Biochemist: The target is a cupin domain-containing protein from Sphaerotilaceae, possibly just one domain of it: MALPHARSGEVVDVQPLGARLASGKTAALFKSEDLELMRLVLPAGKALPPHRVPGEITIQCIEGALEVGVEDGSHVLRAGQLLYLRGGVTHGVRALQDCSALVTIALRKQPS

The starting binder is a nanobody: EVQLVESGGGLVQAGGSLRLSCVASGIYDTDSIMAWYRQPPGNERDWVATIISRLTFYADSVKGRFTVSRDNAKNTLYLQMNSLEPEDTATYYCWDLVGTIWGQGTLVTVSS

Computed backbone of the complex, before any changes:
Amino acid sequence: MALPHARSGEVVDVQPLGARLASGKTAALFKSEDLELMRLVLPAGKALPPHRVPGEITIQCIEGALEVGVEDGSHVLRAGQLLYLRGGVTHGVRALQDCSALVTIALRKQPS
Amino acid sequence: EVQLVESGGGLVQAGGSLRLSCVASGIYDTDSIMAWYRQPPGNERDWVATIISRLTFYADSVKGRFTVSRDNAKNTLYLQMNSLEPEDTATYYCWDLVGTIWGQGTLVTVSS
Repeated sequence: MALPHARSGEVVDVQPLGARLASGKTAALFKSEDLELMRLVLPAGKALPPHRVPGEITIQCIEGALEVGVEDGSHVLRAGQLLYLRGGVTHGVRALQDCSALVTIALRKQPS
Repeated sequence: EVQLVESGGGLVQAGGSLRLSCVASGIYDTDSIMAWYRQPPGNERDWVATIISRLTFYADSVKGRFTVSRDNAKNTLYLQMNSLEPEDTATYYCWDLVGTIWGQGTLVTVSS
């Protein structure tokens, strides 16, 4: 079943899930022609394998901690920290603690 | 819970074509980011292609030869592989970001 997405003008609550983090699920919060916003939920030790997307990305840690791996190193994000990546950059994500993050994805190819 | 099943692999001569399918079942978000990966014998799993919304992005080694697509009515992700080369020999996996899961893989062998 498809999960509901926010419509234009709808308020989306992106506060930490807190006690509900263990039962939280990754889902898109809204998707438009040019943007996708999703909440990423990963239990400690769970990972997204290295991948690339065509557009620009921001990853903002909301709670817990996660590591974003790129070709030349890695970066730990904790609550309140955000990482920007250009389109086409190979990256992976690994949860260091149970975490949630807000991920914004531009839905257009960035020239590289 | 989401489950992914790949199919369509087999033995093909260099220059030939195959179409892989990945059927998703269970509860999932059809707007999720999905991808194809491949694992050559004795090697790590490598990213092949991503689909997000209607955008597609490909590893340089397959660009122009492989096409990823999906049919949301059938919950199926496809990989059309043309002009196959022996270096394309691998087990091919589909991956779904929302469910953070892999399929079991389908073997593609390209003979010279």

Where does it sit?

Structural biologist: Across several strands and their neighbouring loops. CDR1 lies near the target's N-terminus, CDR2 by its Pro54 and Leu107, and CDR3 by its Met38 and Leu48, while framework residues cover its stretch from Pro49 to Arg52. Numbering is sequential along each chain, without an antibody scheme. All structures and outcomes here are computed, and none comes from an assay. Each design mutates the best binder so far, which we call the template.

Biochemist: Would the binder bind better or worse after Asp29Glu/Thr30Leu/Phe57Trp?

Structural biologist: Much worse, by prediction. In CDR1, Asp29 touches the target's Leu3 and hydrogen bonds to its Ala28 backbone, whereas glutamate bonds to its His5 instead. Leu30 has no lasting contact. In CDR2, Trp57 keeps the target's Arg52 and Pro54 but loses Gly88. No single mutation can be blamed.

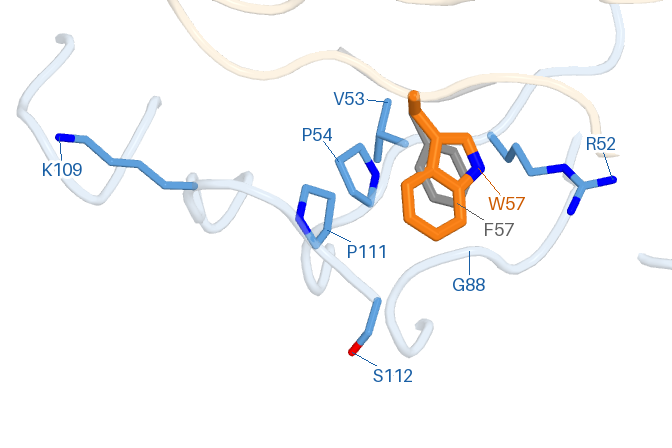
Phe57Trp near target Arg52, Pro54 and Gly88, with the old side chain gray, the new orange and target residues blue. The close-ups each come from a single predicted structure, whose polar contacts are dashed; the text follows the consensus of the predictions, so the two can differ.

Biochemist: Does the Asp29Glu/Trp95Gly/Val98Leu variant lose affinity for the target?

Structural biologist: Yes, a large loss is predicted, and no reliable pose emerges. In CDR3, Trp95 lies against the target's Leu48 and Pro49, and Val98 against its Thr26. Glycine removes a broad ring, a plausible cause, though the other mutations could contribute.

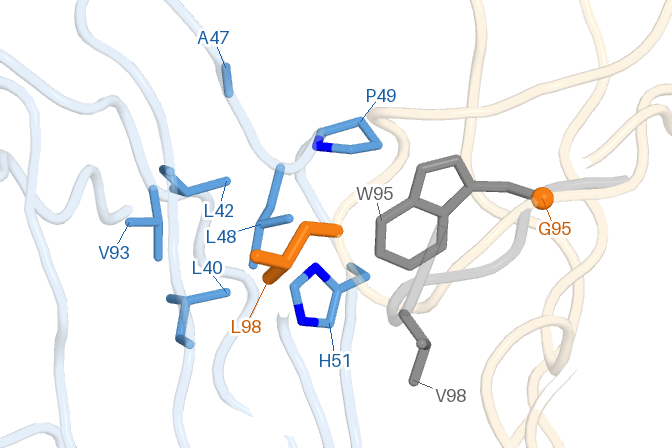
Trp95Gly and Val98Leu laid onto the template's pose, near target Leu48, Pro49 and His51.

Biochemist: Does Leu55Arg/Leu97Gly/Val98Ala reduce affinity?

Structural biologist: Yes, predicted affinity falls sharply, leaving the placement uncertain. Leu55 in CDR2 normally rests on the target's Pro54, Leu107 and Arg108, and Leu97 in CDR3 on its Met38 and Leu48. This design puts positive charge near a target arginine while trimming nonpolar side chains, and either could hurt.

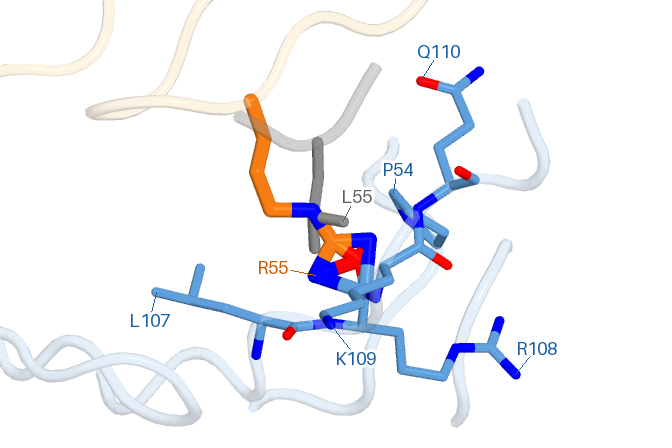
Leu55Arg near target Pro54, Leu107 and Arg108.

Biochemist: With Leu55Ala alone, would you call the result a stronger or weaker binder?

Structural biologist: Far weaker, in the model. Alanine only grazes the target's Pro54 and no longer reaches Leu107 or Arg108. A methyl group is probably too small to cover that patch.

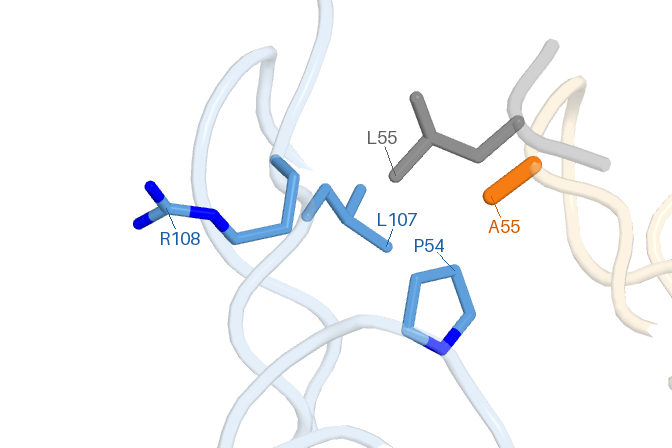
Leu55Ala beside target Pro54, Leu107 and Arg108.

Biochemist: Does Thr50Val strengthen or weaken the complex?

Structural biologist: It is predicted to weaken it greatly, with no dependable pose. Thr50 in CDR2 hydrogen bonds to the backbone of the target's Arg52. Valine has nearly the same shape but no hydroxyl, which suggests that this bond matters.

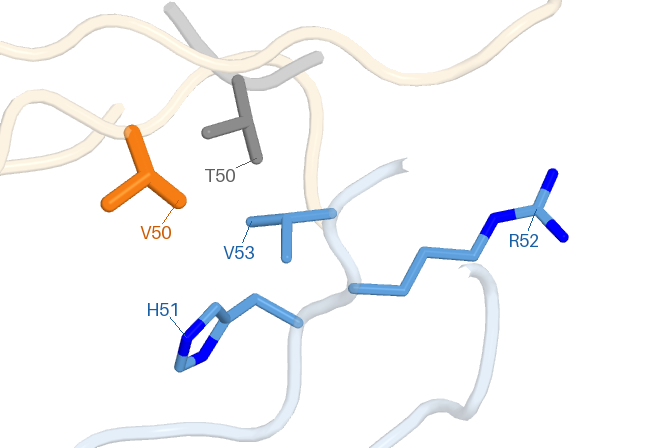
Thr50Val beside target His51, Arg52 and Val53.

Biochemist: With Tyr28Val/Ser53Gln/Val98Asp, is binding tightened or loosened?

Structural biologist: Loosened considerably, by the look of the model, and the nanobody sits differently. Position 53 in CDR2 moves from the target's Leu107 to its Ala27, and position 98 trades the target's Thr26 for a backbone hydrogen bond with Lys46. Val28 in CDR1 loses tyrosine's faint contact with the target's N-terminus. I can't tell which mutation drives the shift.

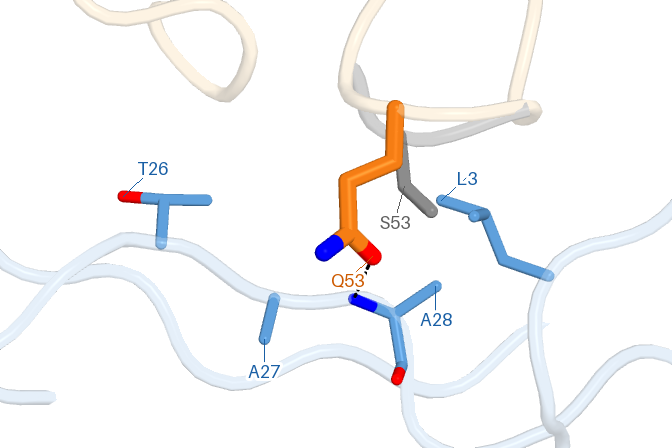
Ser53Gln near target Leu3, Thr26, Ala27 and Ala28, with the old binder laid onto the new pose.

Biochemist: Would it bind better or worse after Gly26Ala/Ser53Gly/Leu55Tyr?

Structural biologist: Much worse, the prediction says, and it offers no trustworthy arrangement. Gly26 in CDR1 only brushes the target's Met1, but Ser53 and Leu55 both touch its Leu107. A more flexible CDR2 carrying a bulky ring might fit there poorly, though the effects aren't separable.

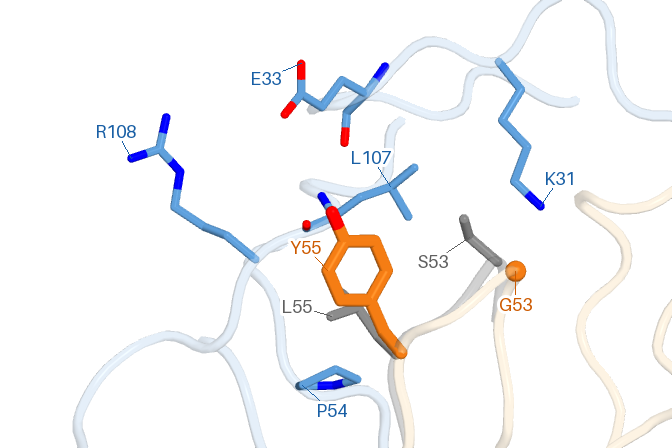
Leu55Tyr and Ser53Gly laid onto the template's pose, near target Pro54, Leu107 and Arg108.

Biochemist: Does the Tyr28Phe variant lose affinity?

Structural biologist: Yes, it is predicted to. Tyr28 just skims the target's Met1 and Ala2, and phenylalanine, lacking the hydroxyl, makes no consistent contact. So small a change in contacts doesn't really explain the loss.

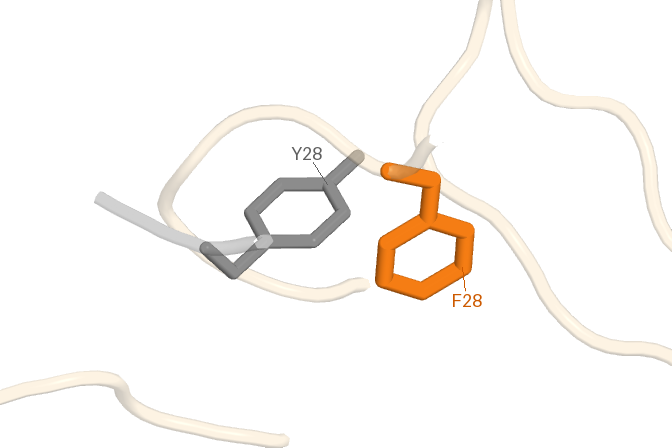
Tyr28Phe, with no target residue close enough to draw.

Biochemist: Does Gly26Glu reduce affinity?

Structural biologist: No, computed affinity seems steady. The marginal contact with the target's Met1 disappears, while the binder's Asp29 picks up the target's Ala2. Glutamate probably faces solvent. With no gain, the starting sequence remains the template.

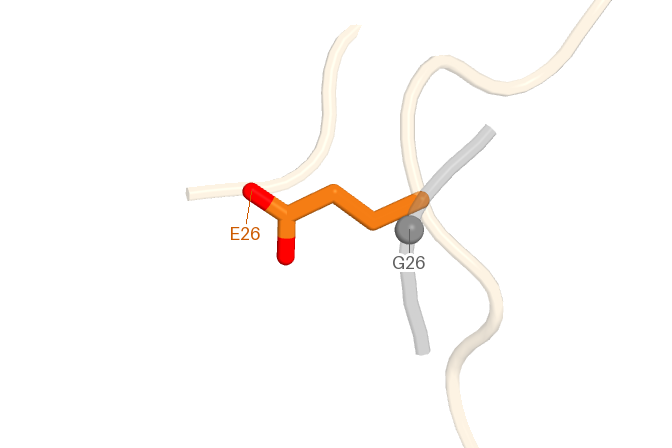
Gly26Glu, with no target residue near enough to show.

Biochemist: Would Leu97Glu make a stronger or weaker binder?

Structural biologist: A far weaker one is expected, with no settled pose. Leucine lies against the target's Met38 and Leu48, and a carboxylate there would presumably give up water without finding a compensating partner.

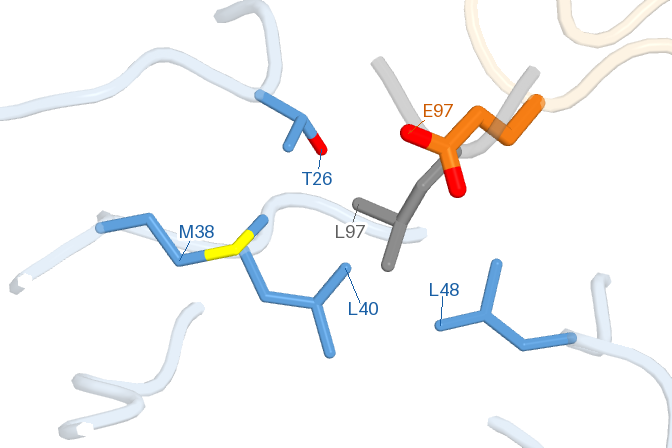
Leu97Glu near target Met38, Leu40 and Leu48.

Biochemist: Does Leu55His strengthen or weaken the complex?

Structural biologist: It weakens the modelled complex. Histidine keeps the target's Leu107 but loses Pro54 and Arg108. The binder's Arg54 gains a salt bridge with the target's Glu33, but its Thr50 loses the bond to the target's Arg52 backbone. A flat, polar ring seems to fit this patch less well than leucine.

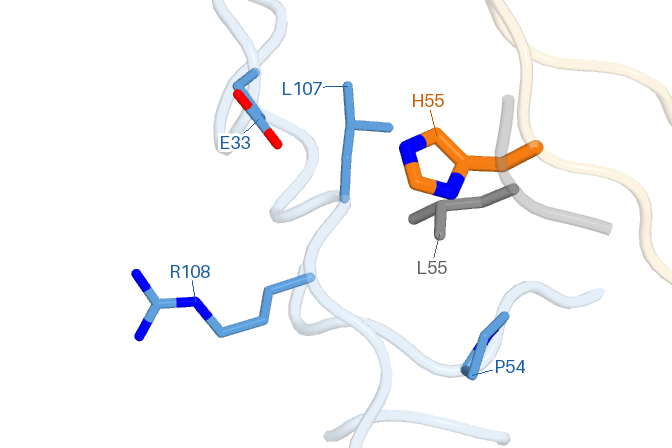
Leu55His near target Glu33, Pro54, Leu107 and Arg108.

Biochemist: With Ile33Leu, is binding tightened or loosened?

Structural biologist: Tightened, going by the prediction, so this becomes the template. In CDR1, isoleucine grazes the target's Met38 and Ile105, whereas leucine grazes its Val53. Thr100 in CDR3 also gains contact with the target's Lys46. Different branching may let the binder settle better, but such light contacts explain little.

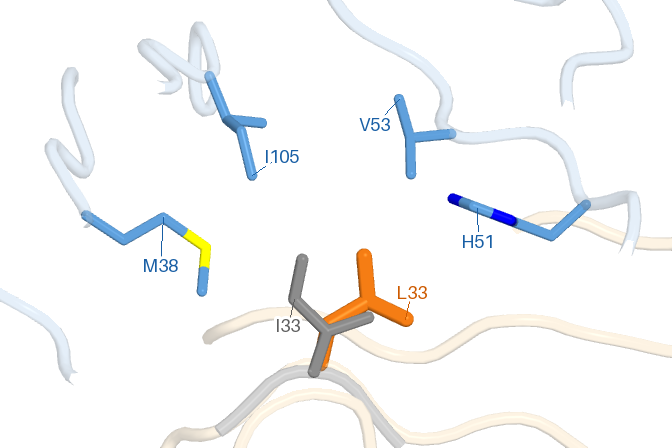
Ile33Leu among target Met38, His51, Val53 and Ile105.

Biochemist: On that template, would it bind better or worse after Leu97Pro?

Structural biologist: Worse, as modelled. Proline keeps the target's Met38 but misses Leu48, and the binder's Thr100 loses the target's Lys46, although new contacts form elsewhere. Proline is shorter and constrains the backbone. Together with the glutamate result, this suggests the position needs both nonpolar character and reach.

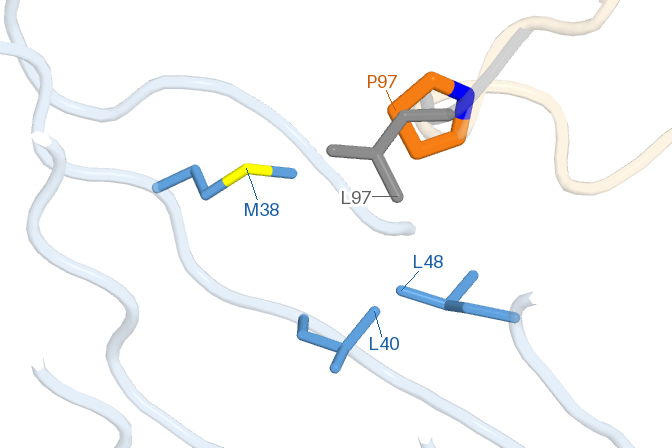
Leu97Pro beside target Met38, Leu40 and Leu48.

Biochemist: Does the variant adding only Asp29Glu lose affinity?

Structural biologist: No, it gains predicted affinity and becomes the template. Asp29 now forms a salt bridge with the target's Lys31. Glutamate keeps that, touches the target's Ala27 and Ala28, and hydrogen bonds to its His5 and Ala28 backbone. The extra methylene apparently supplies useful reach, though the binder's Asp31 loses a backbone bond. The earlier designs containing Asp29Glu had other mutations and lacked Leu33, so they couldn't reveal this.

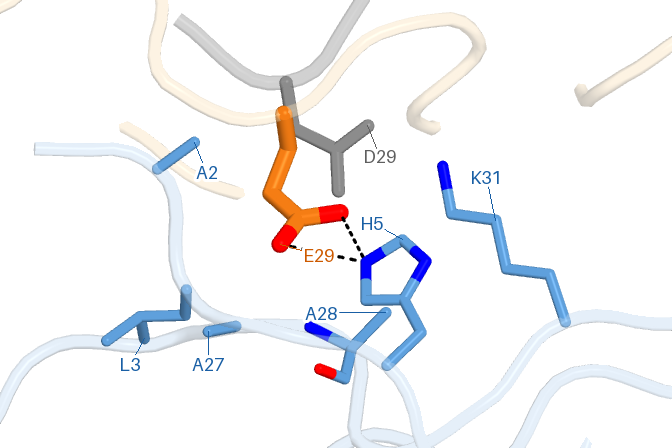
Asp29Glu near target His5, Ala27, Ala28 and Lys31.

Biochemist: Does Tyr58Leu reduce affinity?

Structural biologist: No, predicted affinity is about the same. Neither side chain at this CDR2 position has a persistent target contact, which probably explains the tolerance. The template keeps tyrosine.

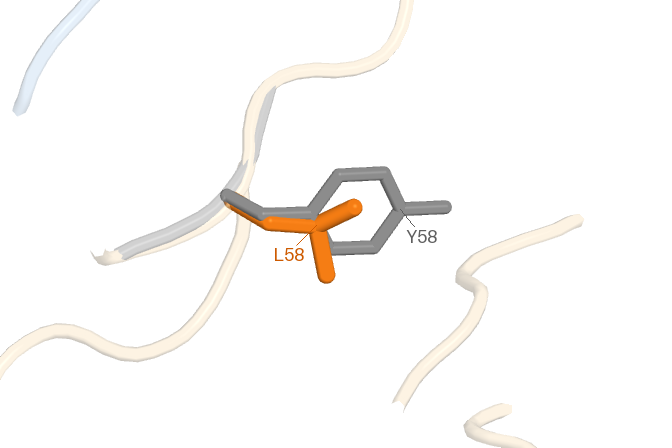
Tyr58Leu, with no target residue within drawing distance.

Biochemist: Would you call Trp95Tyr a stronger or weaker binder?

Structural biologist: Much weaker, by prediction. Tyrosine retains the target's Pro49 but loses Leu48. Despite some gains elsewhere, the binder's Tyr28 also loses its hold on the target's Lys25 and Thr26, contacts it has in this template. Being aromatic seems insufficient without the breadth of tryptophan's indole.

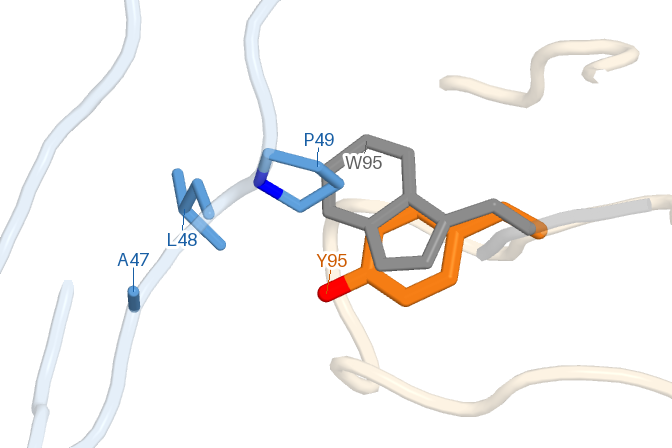
Trp95Tyr beside target Ala47, Leu48 and Pro49.

Biochemist: Does Ser32Leu/Ile52Leu/Thr100Tyr strengthen or weaken the complex?

Structural biologist: It weakens the computed complex greatly. Leu32 in CDR1 meets the target's Ala28, where serine skimmed its Lys31. Leu52 in CDR2 keeps the target's Ile105 and Leu107, and Tyr100 adds its Leu42 and Pro43 to Lys46. Yet the binder's Tyr28 again loses the target's Lys25 and Thr26. Added bulk may displace CDR1, but no one mutation is singled out.

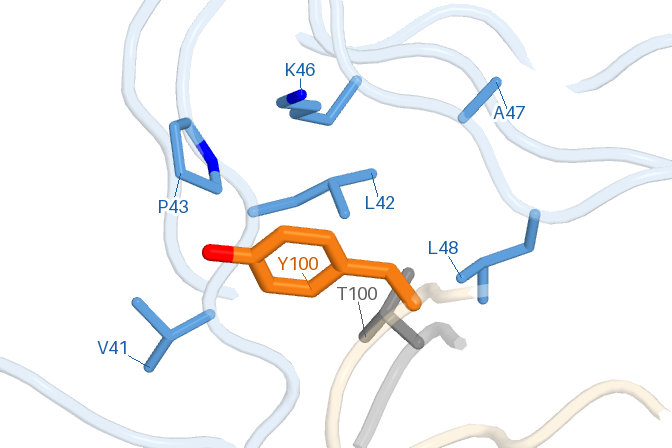
Thr100Tyr near target Leu42, Pro43 and Lys46.

Biochemist: With Tyr28Thr/Phe57Asp/Thr100Asn, is binding tightened or loosened?

Structural biologist: Tightened, the model indicates, and all three carry into the template. Asp57 gives up the target's Gly88 and Lys109, but still touches its Pro54 and Arg52 and adds a salt bridge to that arginine. Asn100 leaves the target's Lys46 to touch Leu48 and hydrogen bond to the Ala47 backbone. Thr28 exchanges the target's Lys25 and Thr26 for Ala2. The new polar pairings look sensible, but the credit belongs to the set.

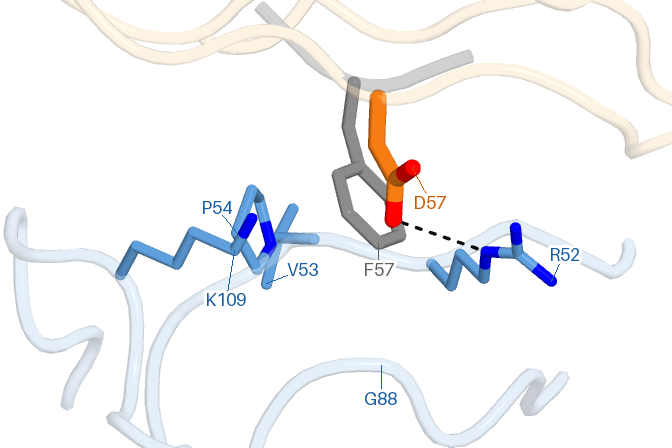
Phe57Asp near target Arg52, Pro54, Gly88 and Lys109.

Biochemist: Would it bind better or worse after Trp95Leu?

Structural biologist: Worse, according to the prediction. Tryptophan now spans the target's Leu48, Pro49 and His51, while leucine reaches only Pro49. The binder's Leu97 gains the target's His51 but loses Met38. As with tyrosine, a smaller side chain seems unable to cover this surface.

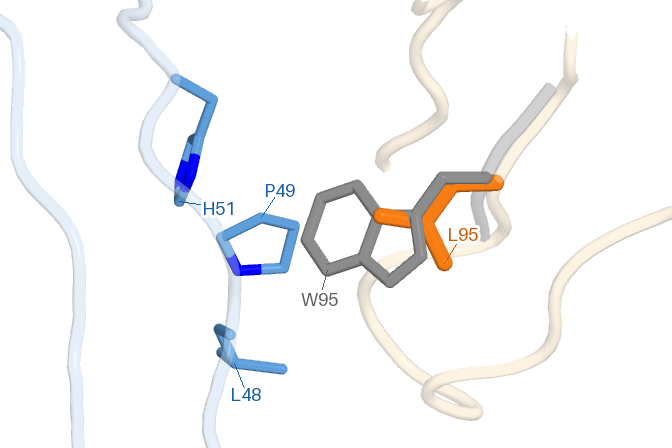
Trp95Leu beside target Leu48, Pro49 and His51.

Biochemist: Which design is best overall?

Structural biologist: The one carrying Tyr28Thr/Asp29Glu/Ile33Leu/Phe57Asp/Thr100Asn. Its interface is modelled with confidence, and it is predicted to bind far better than the starting nanobody: EVQLVESGGGLVQAGGSLRLSCVASGITETDSLMAWYRQPPGNERDWVATIISRLTDYADSVKGRFTVSRDNAKNTLYLQMNSLEPEDTATYYCWDLVGNIWGQGTLVTVSS

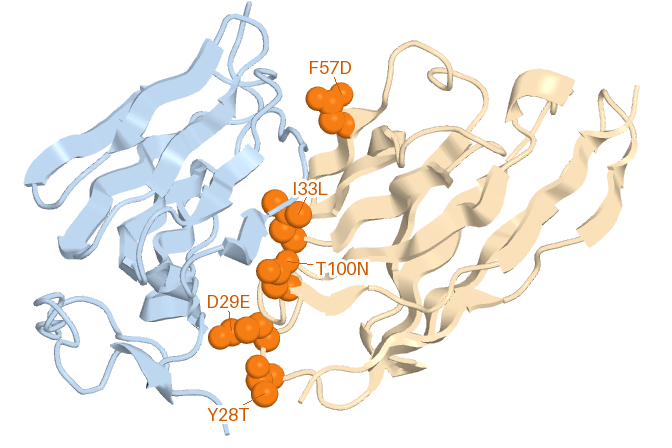
The whole final complex, with the target pale blue, the binder pale orange and side chains that differ from the start as orange spheres.

Biochemist: So what does this target want from a binder?

Structural biologist: The predictions favor well-sized nonpolar side chains at the main packing positions: the binder's Trp95 across the target's Leu48, Pro49 and His51, Leu97 against its Met38 and Leu48, and Leu55 against its Pro54, Leu107 and Arg108. Leucine is also preferred to isoleucine at binder position 33, near the target's His51 and Val53. The framework's Tyr37, Trp47 and Trp102 line the target's Pro49 to Arg52 stretch, though they are never varied.

Around these, the predictions favor polar groups with specific partners: the binder's Thr50 hydroxyl for the target's Arg52 backbone, and Glu29 for its His5, Ala28 and Lys31. Asp57, pairing with the target's Arg52, and Asn100, bonding to its Ala47 backbone, are supported only as a group with Thr28.

Binder positions 26 and 58 tolerate the substitutions tried, without benefit. The changes to avoid, on these predictions, are shrinking Trp95, shortening or charging Leu97, making Leu55 small or polar, and removing the hydroxyl of Thr50.